# Designing a helix-and-strand minibinder against CutA

Amid the greasy strands of this site sits a lysine, a long, positively charged side chain with phenylalanine, leucine and isoleucine for neighbours. A binder that covers the sheet has to put something beside it. The target is the cation tolerance protein CutA, and the binder is a 74-residue minibinder. The structures and the outcomes described here were all computed, so every ranking is a forecast about binding that no experiment has tested.

Target sequence, CutA: MTMLFILTMVPKGKSDELSRKIVEEKLAGCSLIVNLQDSKFFWEGKLTHEKEDLIIFKTLEKNSEKIFKRIKELHPYETPFIGQIKLDKTNTEYENWLREVIG

Starting binder sequence: SPLFTIDFAGKSASSFSPEVVIAIFAAIANTIGDYEEVKKEINKWIEENFKDPKEIAELKEMVENMQKLFAGSR

This is the structural model for those sequences.
């Protein structure tokens, strides 16, 4: 079963509830949260949104449809961005751990 | 045979800040664990998805330092 990252962005301070619920429901094995800072880089003409957190969920391909639906339901934005990254090669031990956690 | 495939749900990679892009790459590299092989494919992906040579060079430089972003994460 192929490992996926599922990623979305939420307003700063809104990541904890969404990430906890997804992981508690075993739709993902864990989450990574990146606090996006406006002091990092100003991209002229391309900076369009305020302060956000990036959430990266680690999950399995079998959960793709379910996790997308659940993120939409829980998301603080009405029309959220939700992206997918397929990891075509990972070590077997990590995949086995993730499979055990998610069930 | 790629190590990863990214789908931004119809958005261009250049519509995201460099901070977002590098965080994604750091997470990929940290999870796969072969930083040299992963960096090679990341750099190829950057060349394929960005057009401005200055932006490409800046992203590649940031990739060289991405290992520290998720040090110790699972």
């Amino acid at each position: 079963m192929t490992m996926l990252f599922i990623l979305t962005m939420v307003p700063k301070g809104k990541s904890d509830e969404l990430s906890r619920k997804i992981v508690e429901e075993k739709l993902a094995g864990c989450s990574l949260i990146v606090n996006l800072q406006d002091s990092k880089f100003f991209w002229e003409g391309k900076l369009t949104h305020e302060k956000e957190d990036l959430i990266i969920f680690k999950t399995l391909e079998k959960n793709s449809e379910k996790i997308f639906k659940r993120i939409k339901e829980l998301h603080p934005y009405e029309t959220p961005f939700i992206g997918q990254i397929k990891l075509d090669k990972t070590n077997t031990e990590y995949e086995n751990w993730l499979r055990e956690v998610i069930g | 045979s790629p190590l990863f495939t990214i789908d931004f749900a119809g958005k261009s990679a250049s519509s995201f800040s460099p901070e977002v892009v590098i965080a994604i790459f750091a997470a990929i590299a940290n999870t796969i664990g072969d930083y040299e092989e992963v960096k090679k494919e990341i750099n190829k992906w950057i060349e394929e998805n960005f057009k401005d040579p200055k932006e490409i060079a800046e992203l590649k430089e940031m990739v060289e330092n991405m290992q520290k972003l998720f040090a110790g994460s699972r």

That lysine is the target's K58. Around it lie the target's F5, L7, L32, V34 and I56, with F41 and W43 on the same sheet, F81 in a loop, and an edge strand running from G83 to L87 and on into D88 and K89. In the starting model, the binder's first strand (T5 to D7) paired with that edge through backbone hydrogen bonds, while its first helix (P18 to I32) lay across the greasy strands. The starting design was the first current lead.

## The sheet face and the paired edge

The first candidate carried two swaps, A to G at position 27 and E to F at position 58. A27 sat on the binder's first helix against the target's F5; E58, on the third helix, had no steady contact with the target. The pair came out far behind the current lead in the prediction, and the lead was kept. The model did not settle on a reliable placement, so no new contacts can be read. Glycine offers no side chain to cover F5 and tends to loosen a helix, which may have contributed, but the two swaps cannot be separated.

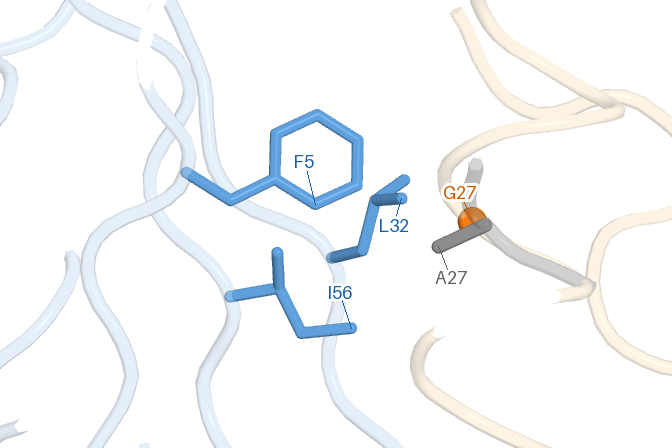
A to G at position 27 of the binder, near the target's F5, L32 and I56, with the old side chain in gray, the new one in orange and the target's residues in blue. Throughout, dashed lines are the polar contacts of just the one model drawn; the text follows the consensus of the predictions, so the two can differ.

The next candidate had one swap, T to V at position 5. T5 sat in the binder's first strand, where its backbone paired with the target's K86 and it also hydrogen-bonded to D88. This one came out behind in the prediction, and the lead stayed as it was. V5 made only slight contact with I85 and K86, and both hydrogen bonds were gone. The binder's A27 gained contact with I56 and N30 a hydrogen bond to K58, but L3 lost K89, I28 lost I85 and T31 lost L87. Valine has no hydroxyl, which probably explains the missing bond to D88; the loss of the backbone pairing does not follow directly from the side chain.

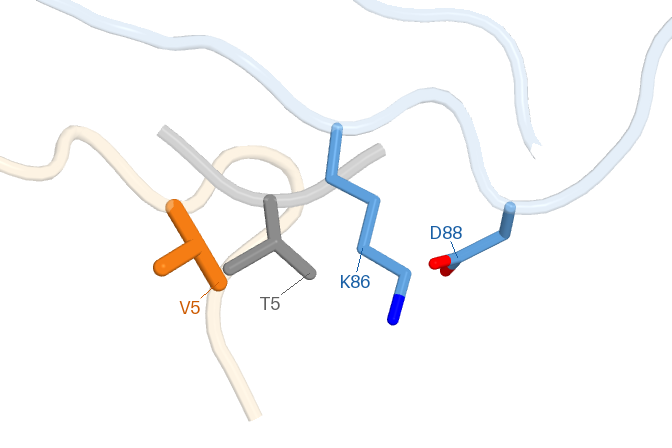
T to V at position 5 of the binder, with the target's K86 and D88.

Then came a double candidate, P to I at position 18 and I to Y at position 32. P18, at the start of the first helix, had no steady target contact, and I32, near that helix's far end, only grazed the target's L87, K89 and T90. In the prediction the pair fell behind the lead, which was kept. Y32 in fact touched more, lying against L87, K89 and T90 and hydrogen-bonding to the backbone of K89, and the binder's F4 reached L87. Against that, T31 lost L87, and F70 lost L32 and V34. A bulkier ring at position 32 may have cost contacts elsewhere, though the swap at position 18 could share the blame.

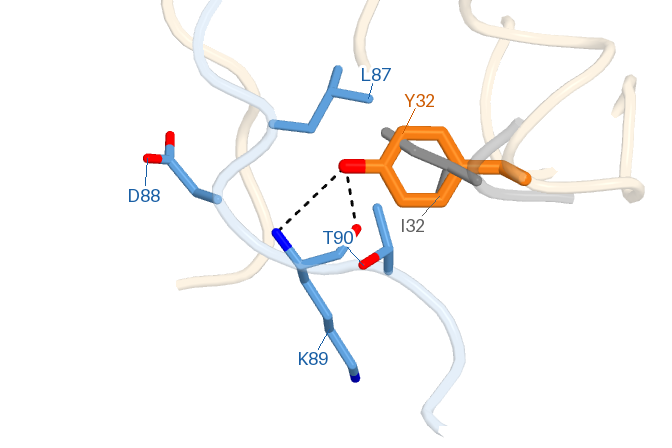
I to Y at position 32 of the binder, with the target's L87, D88, K89 and T90.

## From L36 across the sheet to Q84

Two positions on the first helix changed together in the following candidate: E to S at position 19 and I to Q at position 24. E19 lay against the target's L36 and hydrogen-bonded to the backbone of Q37, while I24 was buried against L7 and I85. The result was far behind in the prediction, and the lead did not change. No dependable pose emerged. Glutamine puts a polar group where the isoleucine had met greasy side chains, a likely part of the problem, but serine at position 19 came with it and neither can be judged alone.

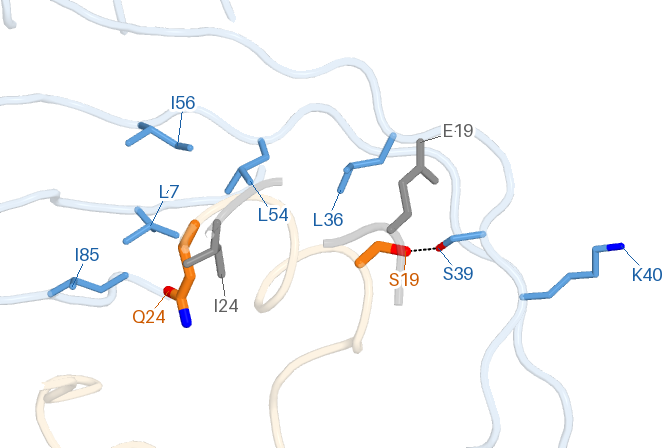
E to S at position 19 and I to Q at position 24 of the binder, with the target's L7, L36, S39, K40, L54, I56 and I85.

Position 19 changed again in the next candidate, this time E to D, together with A to V at position 23. A23 rested on the target's V34. The candidate came out behind in the prediction, by less than a collapse, and the lead was retained. D19 had no steady contact left, while V23 still met V34. The whole pose shifted, and the binder lost T5's hydrogen bond to D88, I24's contact with I85 and T31's hydrogen bond to K58. Aspartate keeps the charge but is shorter, which may be why the contact with L36 went; how much valine contributed is unclear.

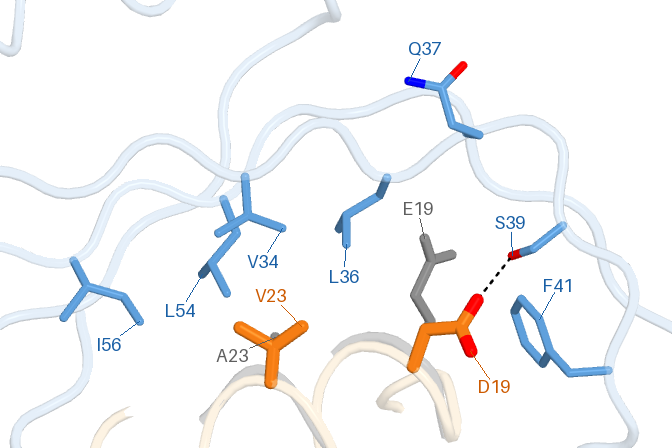
E to D at position 19 and A to V at position 23 of the binder, with the target's V34, L36, Q37, S39, F41, L54 and I56.

A single swap followed, L to G at position 3, in the loop leading into the first strand. L3 paired through its backbone with the target's D88, and its side chain covered K89. The prediction placed this candidate behind, so the lead held. G3 paired with the backbone of K89 instead. Further along, D7 lost its pairing with Q84, F8 its contact with F81, and I28 its contact with I85. Glycine has no side chain to lay over K89, and that missing cover is a plausible cause.

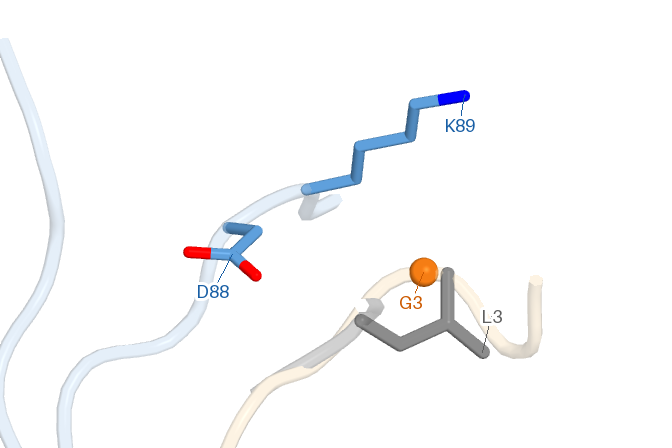
L to G at position 3 of the binder, with the target's D88 and K89.

D to Y at position 7 was tested next, on its own. D7 closed the strand pairing, its backbone bonded to that of the target's Q84. This candidate came out far behind in the prediction and was not carried forward. The model gave no trustworthy placement for Y7. The swap replaced a small, charged side chain with a large aromatic one, and either the size or the lost charge could have done the harm.

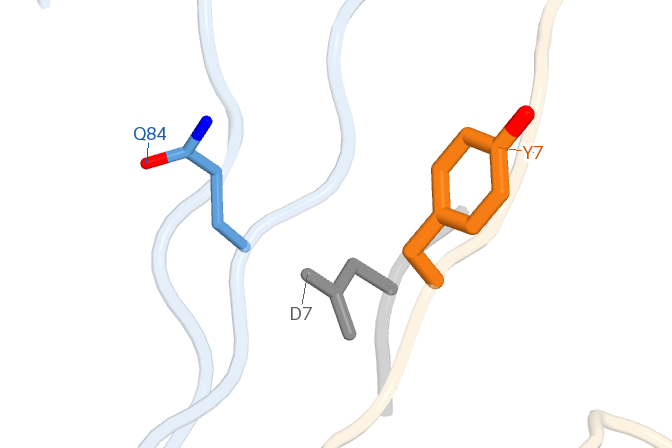
D to Y at position 7 of the binder, with the target's Q84.

The next candidate returned to the helix with A to V at position 23 and I to S at position 24. In the lead, A23 met the target's V34 and I24 filled in against L7 and I85. The pair landed far behind in the prediction, and the lead stood. Once more the binder had no firmly predicted position. Serine is small and polar, a poor match for the greasy surface that I24 had covered, though valine at position 23 may have added to the loss.

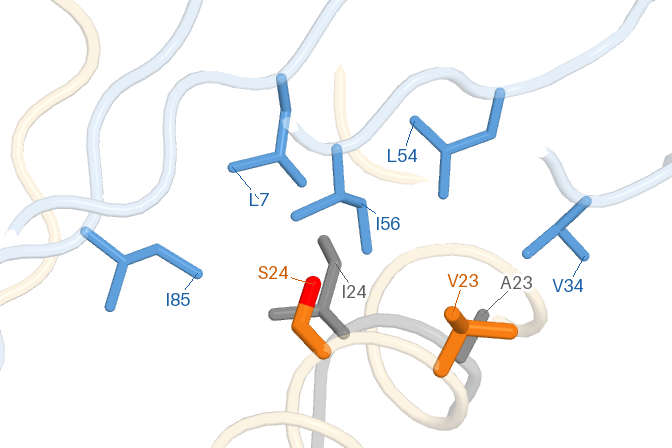
A to V at position 23 and I to S at position 24 of the binder, with the target's L7, V34, L54, I56 and I85.

## Around K58 and W43

Position 27 came up again in a candidate with A to R there and E to Y at position 55. A27 touched only the target's F5, and E55, on the third helix, touched nothing steadily. The pair came out ahead in the prediction and became the current lead. R27 reached F5, I56 and K58, although its positive charge sat close to that of K58. Y55 still had no steady contact. A9 now met F81 and I32 met K89, while T5's bond to D88, E19's bond to Q37 and I24's contact with I85 were lost. The longer side chain at position 27 covers more of the sheet, a probable benefit, but the swap at position 55 was never tested apart from it.

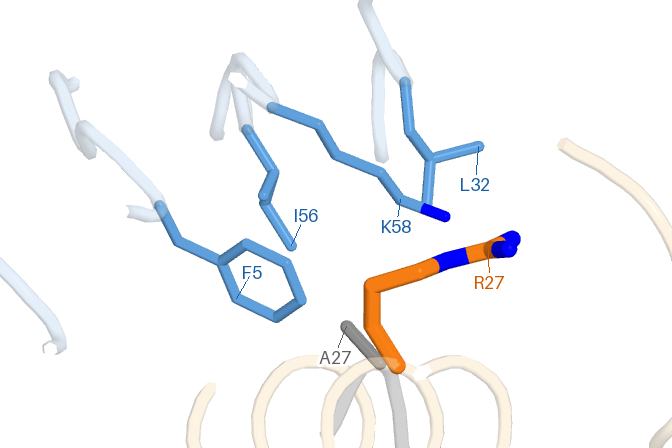
A to R at position 27 of the binder, with the target's F5, L32, I56 and K58.

From the new lead, L to F at position 59 was tried alone. L59, on the third helix, had no steady contact with the target. The candidate finished behind in the prediction, leaving the lead in place. F59 did gain a contact, with the target's W43. The contacts therefore do not explain the result; an added aromatic neighbour was not enough to help.

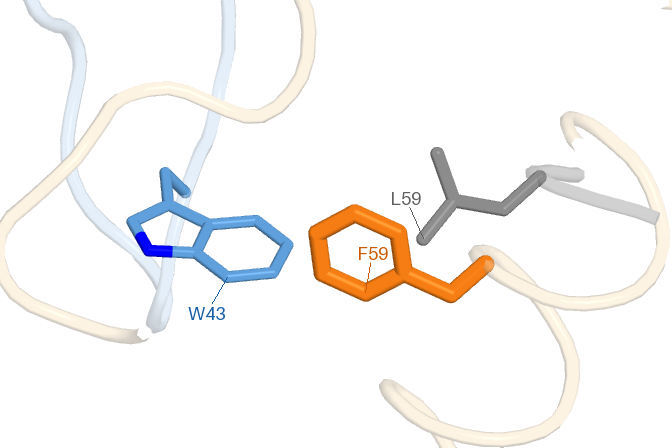
L to F at position 59 of the binder, with the target's W43.

Position 7 was then revisited with a much gentler swap, D to N. D7 still paired with the backbone of the target's Q84. Even so, the candidate came out behind in the prediction, and the lead was kept. N7 held the same backbone pairing. Since asparagine is close to aspartate in size, the lost negative charge is the likeliest difference, though no listed contact shows what that charge was doing.

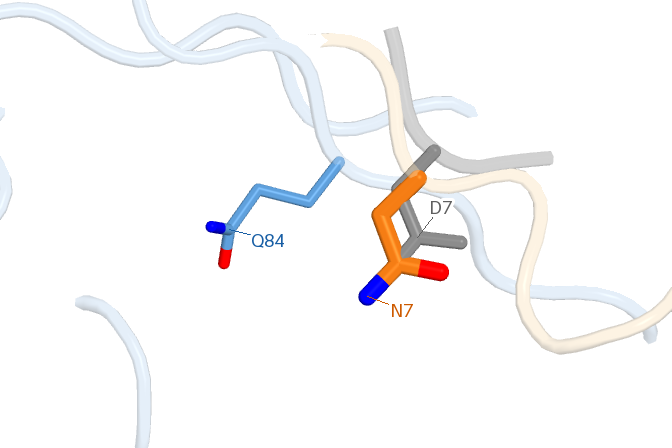
D to N at position 7 of the binder, with the target's Q84.

P to G at position 18 came next, again alone. In this lead, P18 had come to rest on the target's F41. The swap put the candidate behind in the prediction, and it was set aside. G18 made no steady contact, and E19's recovered hydrogen bond to the backbone of Q37 did not make up for it. Glycine lacks the greasy surface that proline had offered F41, which probably mattered.

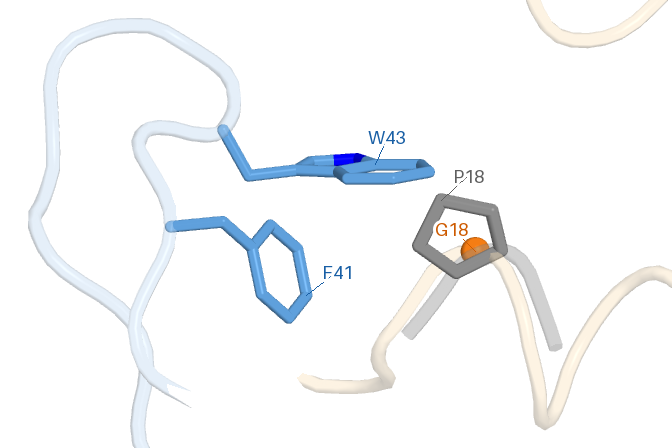
P to G at position 18 of the binder, with the target's F41 and W43.

The next candidate swapped R to Y at position 27, where R27 lay over the target's F5 and I56 and near the like-charged K58. It came out level with the lead in the prediction, so the lead was not replaced. Y27 covered F5, L32, I56 and K58. T31 gained K58 and F70 gained L32, while A9 lost F81. Removing the clash of charges and adding an aromatic ring made no clear difference, perhaps because both side chains are long enough to cover the same patch.

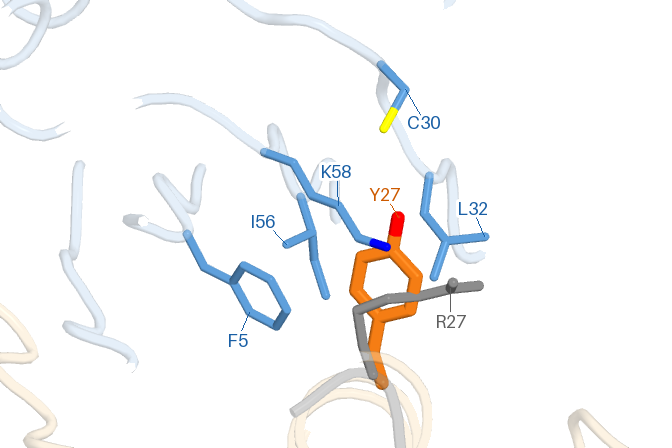
R to Y at position 27 of the binder, with the target's F5, C30, L32, I56 and K58.

L to M at position 59 was the following single swap, at a residue that did not steadily touch the target. This candidate, too, came out behind in the prediction, and L59 stayed. M59 touched nothing steadily either. The two side chains are both greasy and similar in size, and the contacts offer no explanation.

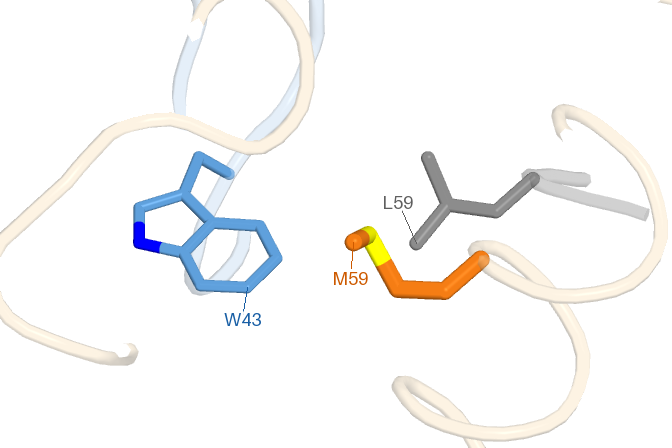
L to M at position 59 of the binder, with the target's W43.

Another candidate paired S to N at position 15 with R to E at position 27. S15, in the loop before the first helix, only brushed the target's W43; R27 was as before. The prediction again called it level, and the lead remained. N15 had no steady contact. E27 covered F5, L32 and I56 and formed a salt bridge with K58. Opposite charges attract, so a gain might have been expected; none appeared, and an opposing effect from position 15 cannot be excluded.

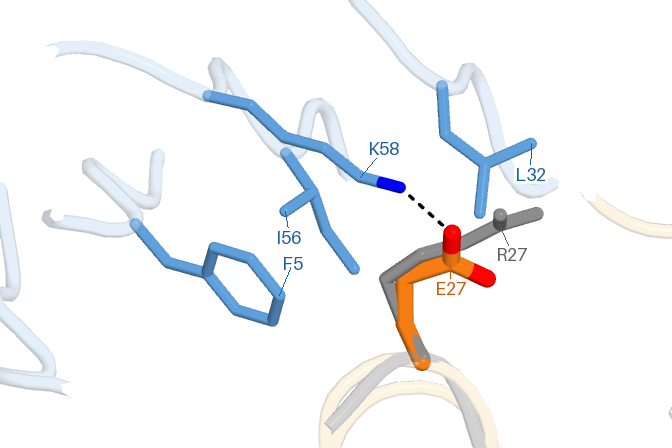
R to E at position 27 of the binder, with the target's F5, L32, I56 and K58.

## The F81 side and the K89 end

Two phenylalanines were swapped together next, F to T at position 4 and F to T at position 8. F4 made light contact with the target's I85, K86, L87 and D88, and F8 lay against L7 and F81. The candidate came out far behind in the prediction, and the lead was unchanged. The binder could not be placed with confidence. Threonine is smaller and more polar than phenylalanine, so lost greasy surface is a fair inference, without saying which position mattered more.

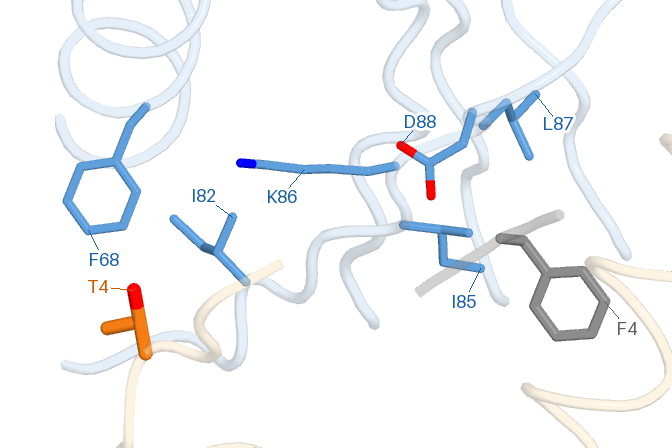
F to T at position 4 of the binder, laid onto the earlier design's pose, with the target's F68, I82, I85, K86, L87 and D88.

The candidate after that combined I to N at position 32 with R to H at position 74. I32 rested on the target's K89, and R74, the binder's last residue, had no steady contact in this lead. Together they came out far behind in the prediction and were dropped. The predicted pose was again too uncertain to read. Asparagine gives up the greasy surface of isoleucine, a possible cause, but histidine at position 74 was not tested separately.

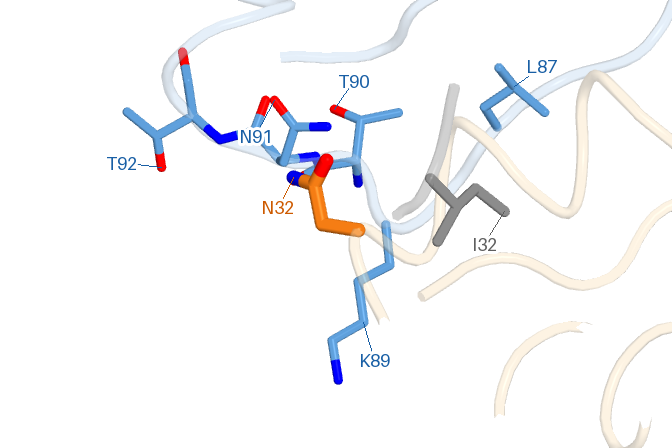
I to N at position 32 of the binder, laid onto the earlier design's pose, with the target's L87, K89, T90, N91 and T92.

Position 8 then changed alone, F to L. F8 had lain against the target's L7 and F81. The candidate came out ahead in the prediction and became the current lead. L8 kept F81 but no longer touched L7, so a count of neighbours would not have foretold the gain. Leucine is smaller yet still greasy, and it may simply suit the space beside F81 better.

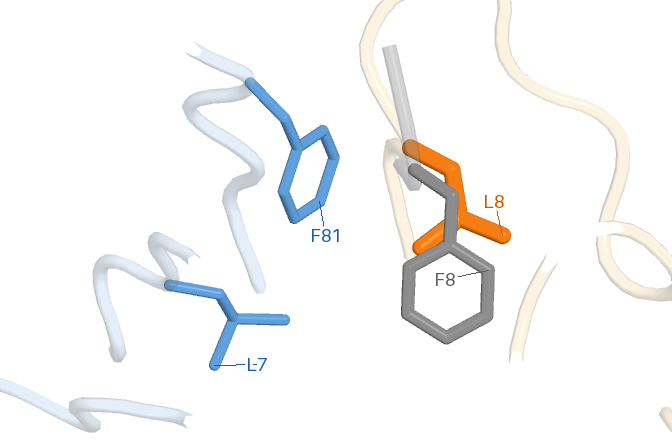
F to L at position 8 of the binder, with the target's L7 and F81.

## The finished interface

This last lead is the best design overall. It differs from the start by R27, Y55 and L8, and it came out far ahead of the starting design in the prediction, with a confidently modelled interface.

Final binder sequence: SPLFTIDLAGKSASSFSPEVVIAIFARIANTIGDYEEVKKEINKWIEENFKDPKYIAELKEMVENMQKLFAGSR

The backbone pairings of L3, T5 and D7 with the target's D88, K86 and Q84 all remain. On the helix, I24 meets L7 and L54, I28 meets F5, I85 and L87, and R27 spans F5, L32, I56 and K58. Y55 now touches W43, while D34 and E37 form salt bridges with K89.

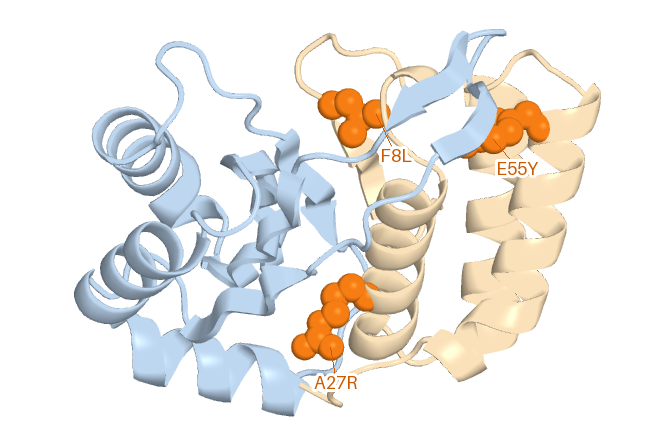
The whole final complex, with the target in pale blue, the binder in pale orange, and the side chains that differ from the start shown as orange spheres.

## What this target wants from a binder

The predictions favor a strand that pairs with the target's edge from Q84 to D88. Position 5 did better as threonine than as valine, and the backbone pairing with K86 seems the part to protect, since the final design does without the extra bond to D88. Position 7 favored aspartate over both tyrosine and asparagine, and position 3 favored a greasy leucine over glycine.

The helix should stay greasy where it crosses the sheet. Isoleucine at position 24 is the safest choice, as both polar replacements fell far behind, albeit with partner swaps. Position 32 also favored isoleucine over tyrosine and asparagine, with the same caution. Glutamate at position 19 and alanine at position 23 were never improved on, but their alternatives were tested only in combinations. Proline at position 18 beat glycine directly.

Beside K58, position 27 appears to want a long side chain more than a particular charge: arginine, tyrosine and glutamate came out about level. The advantage over alanine remains tied to Y55. Near F81, position 8 favored leucine over phenylalanine, while threonine there failed alongside a second swap. Leucine at position 59 is best left alone, even though its role is not visible in the contacts.

What to avoid, then, is polar side chains against the greasy strands, glycine where a side chain gives cover, and the assumption that an extra contact means a better predicted binder.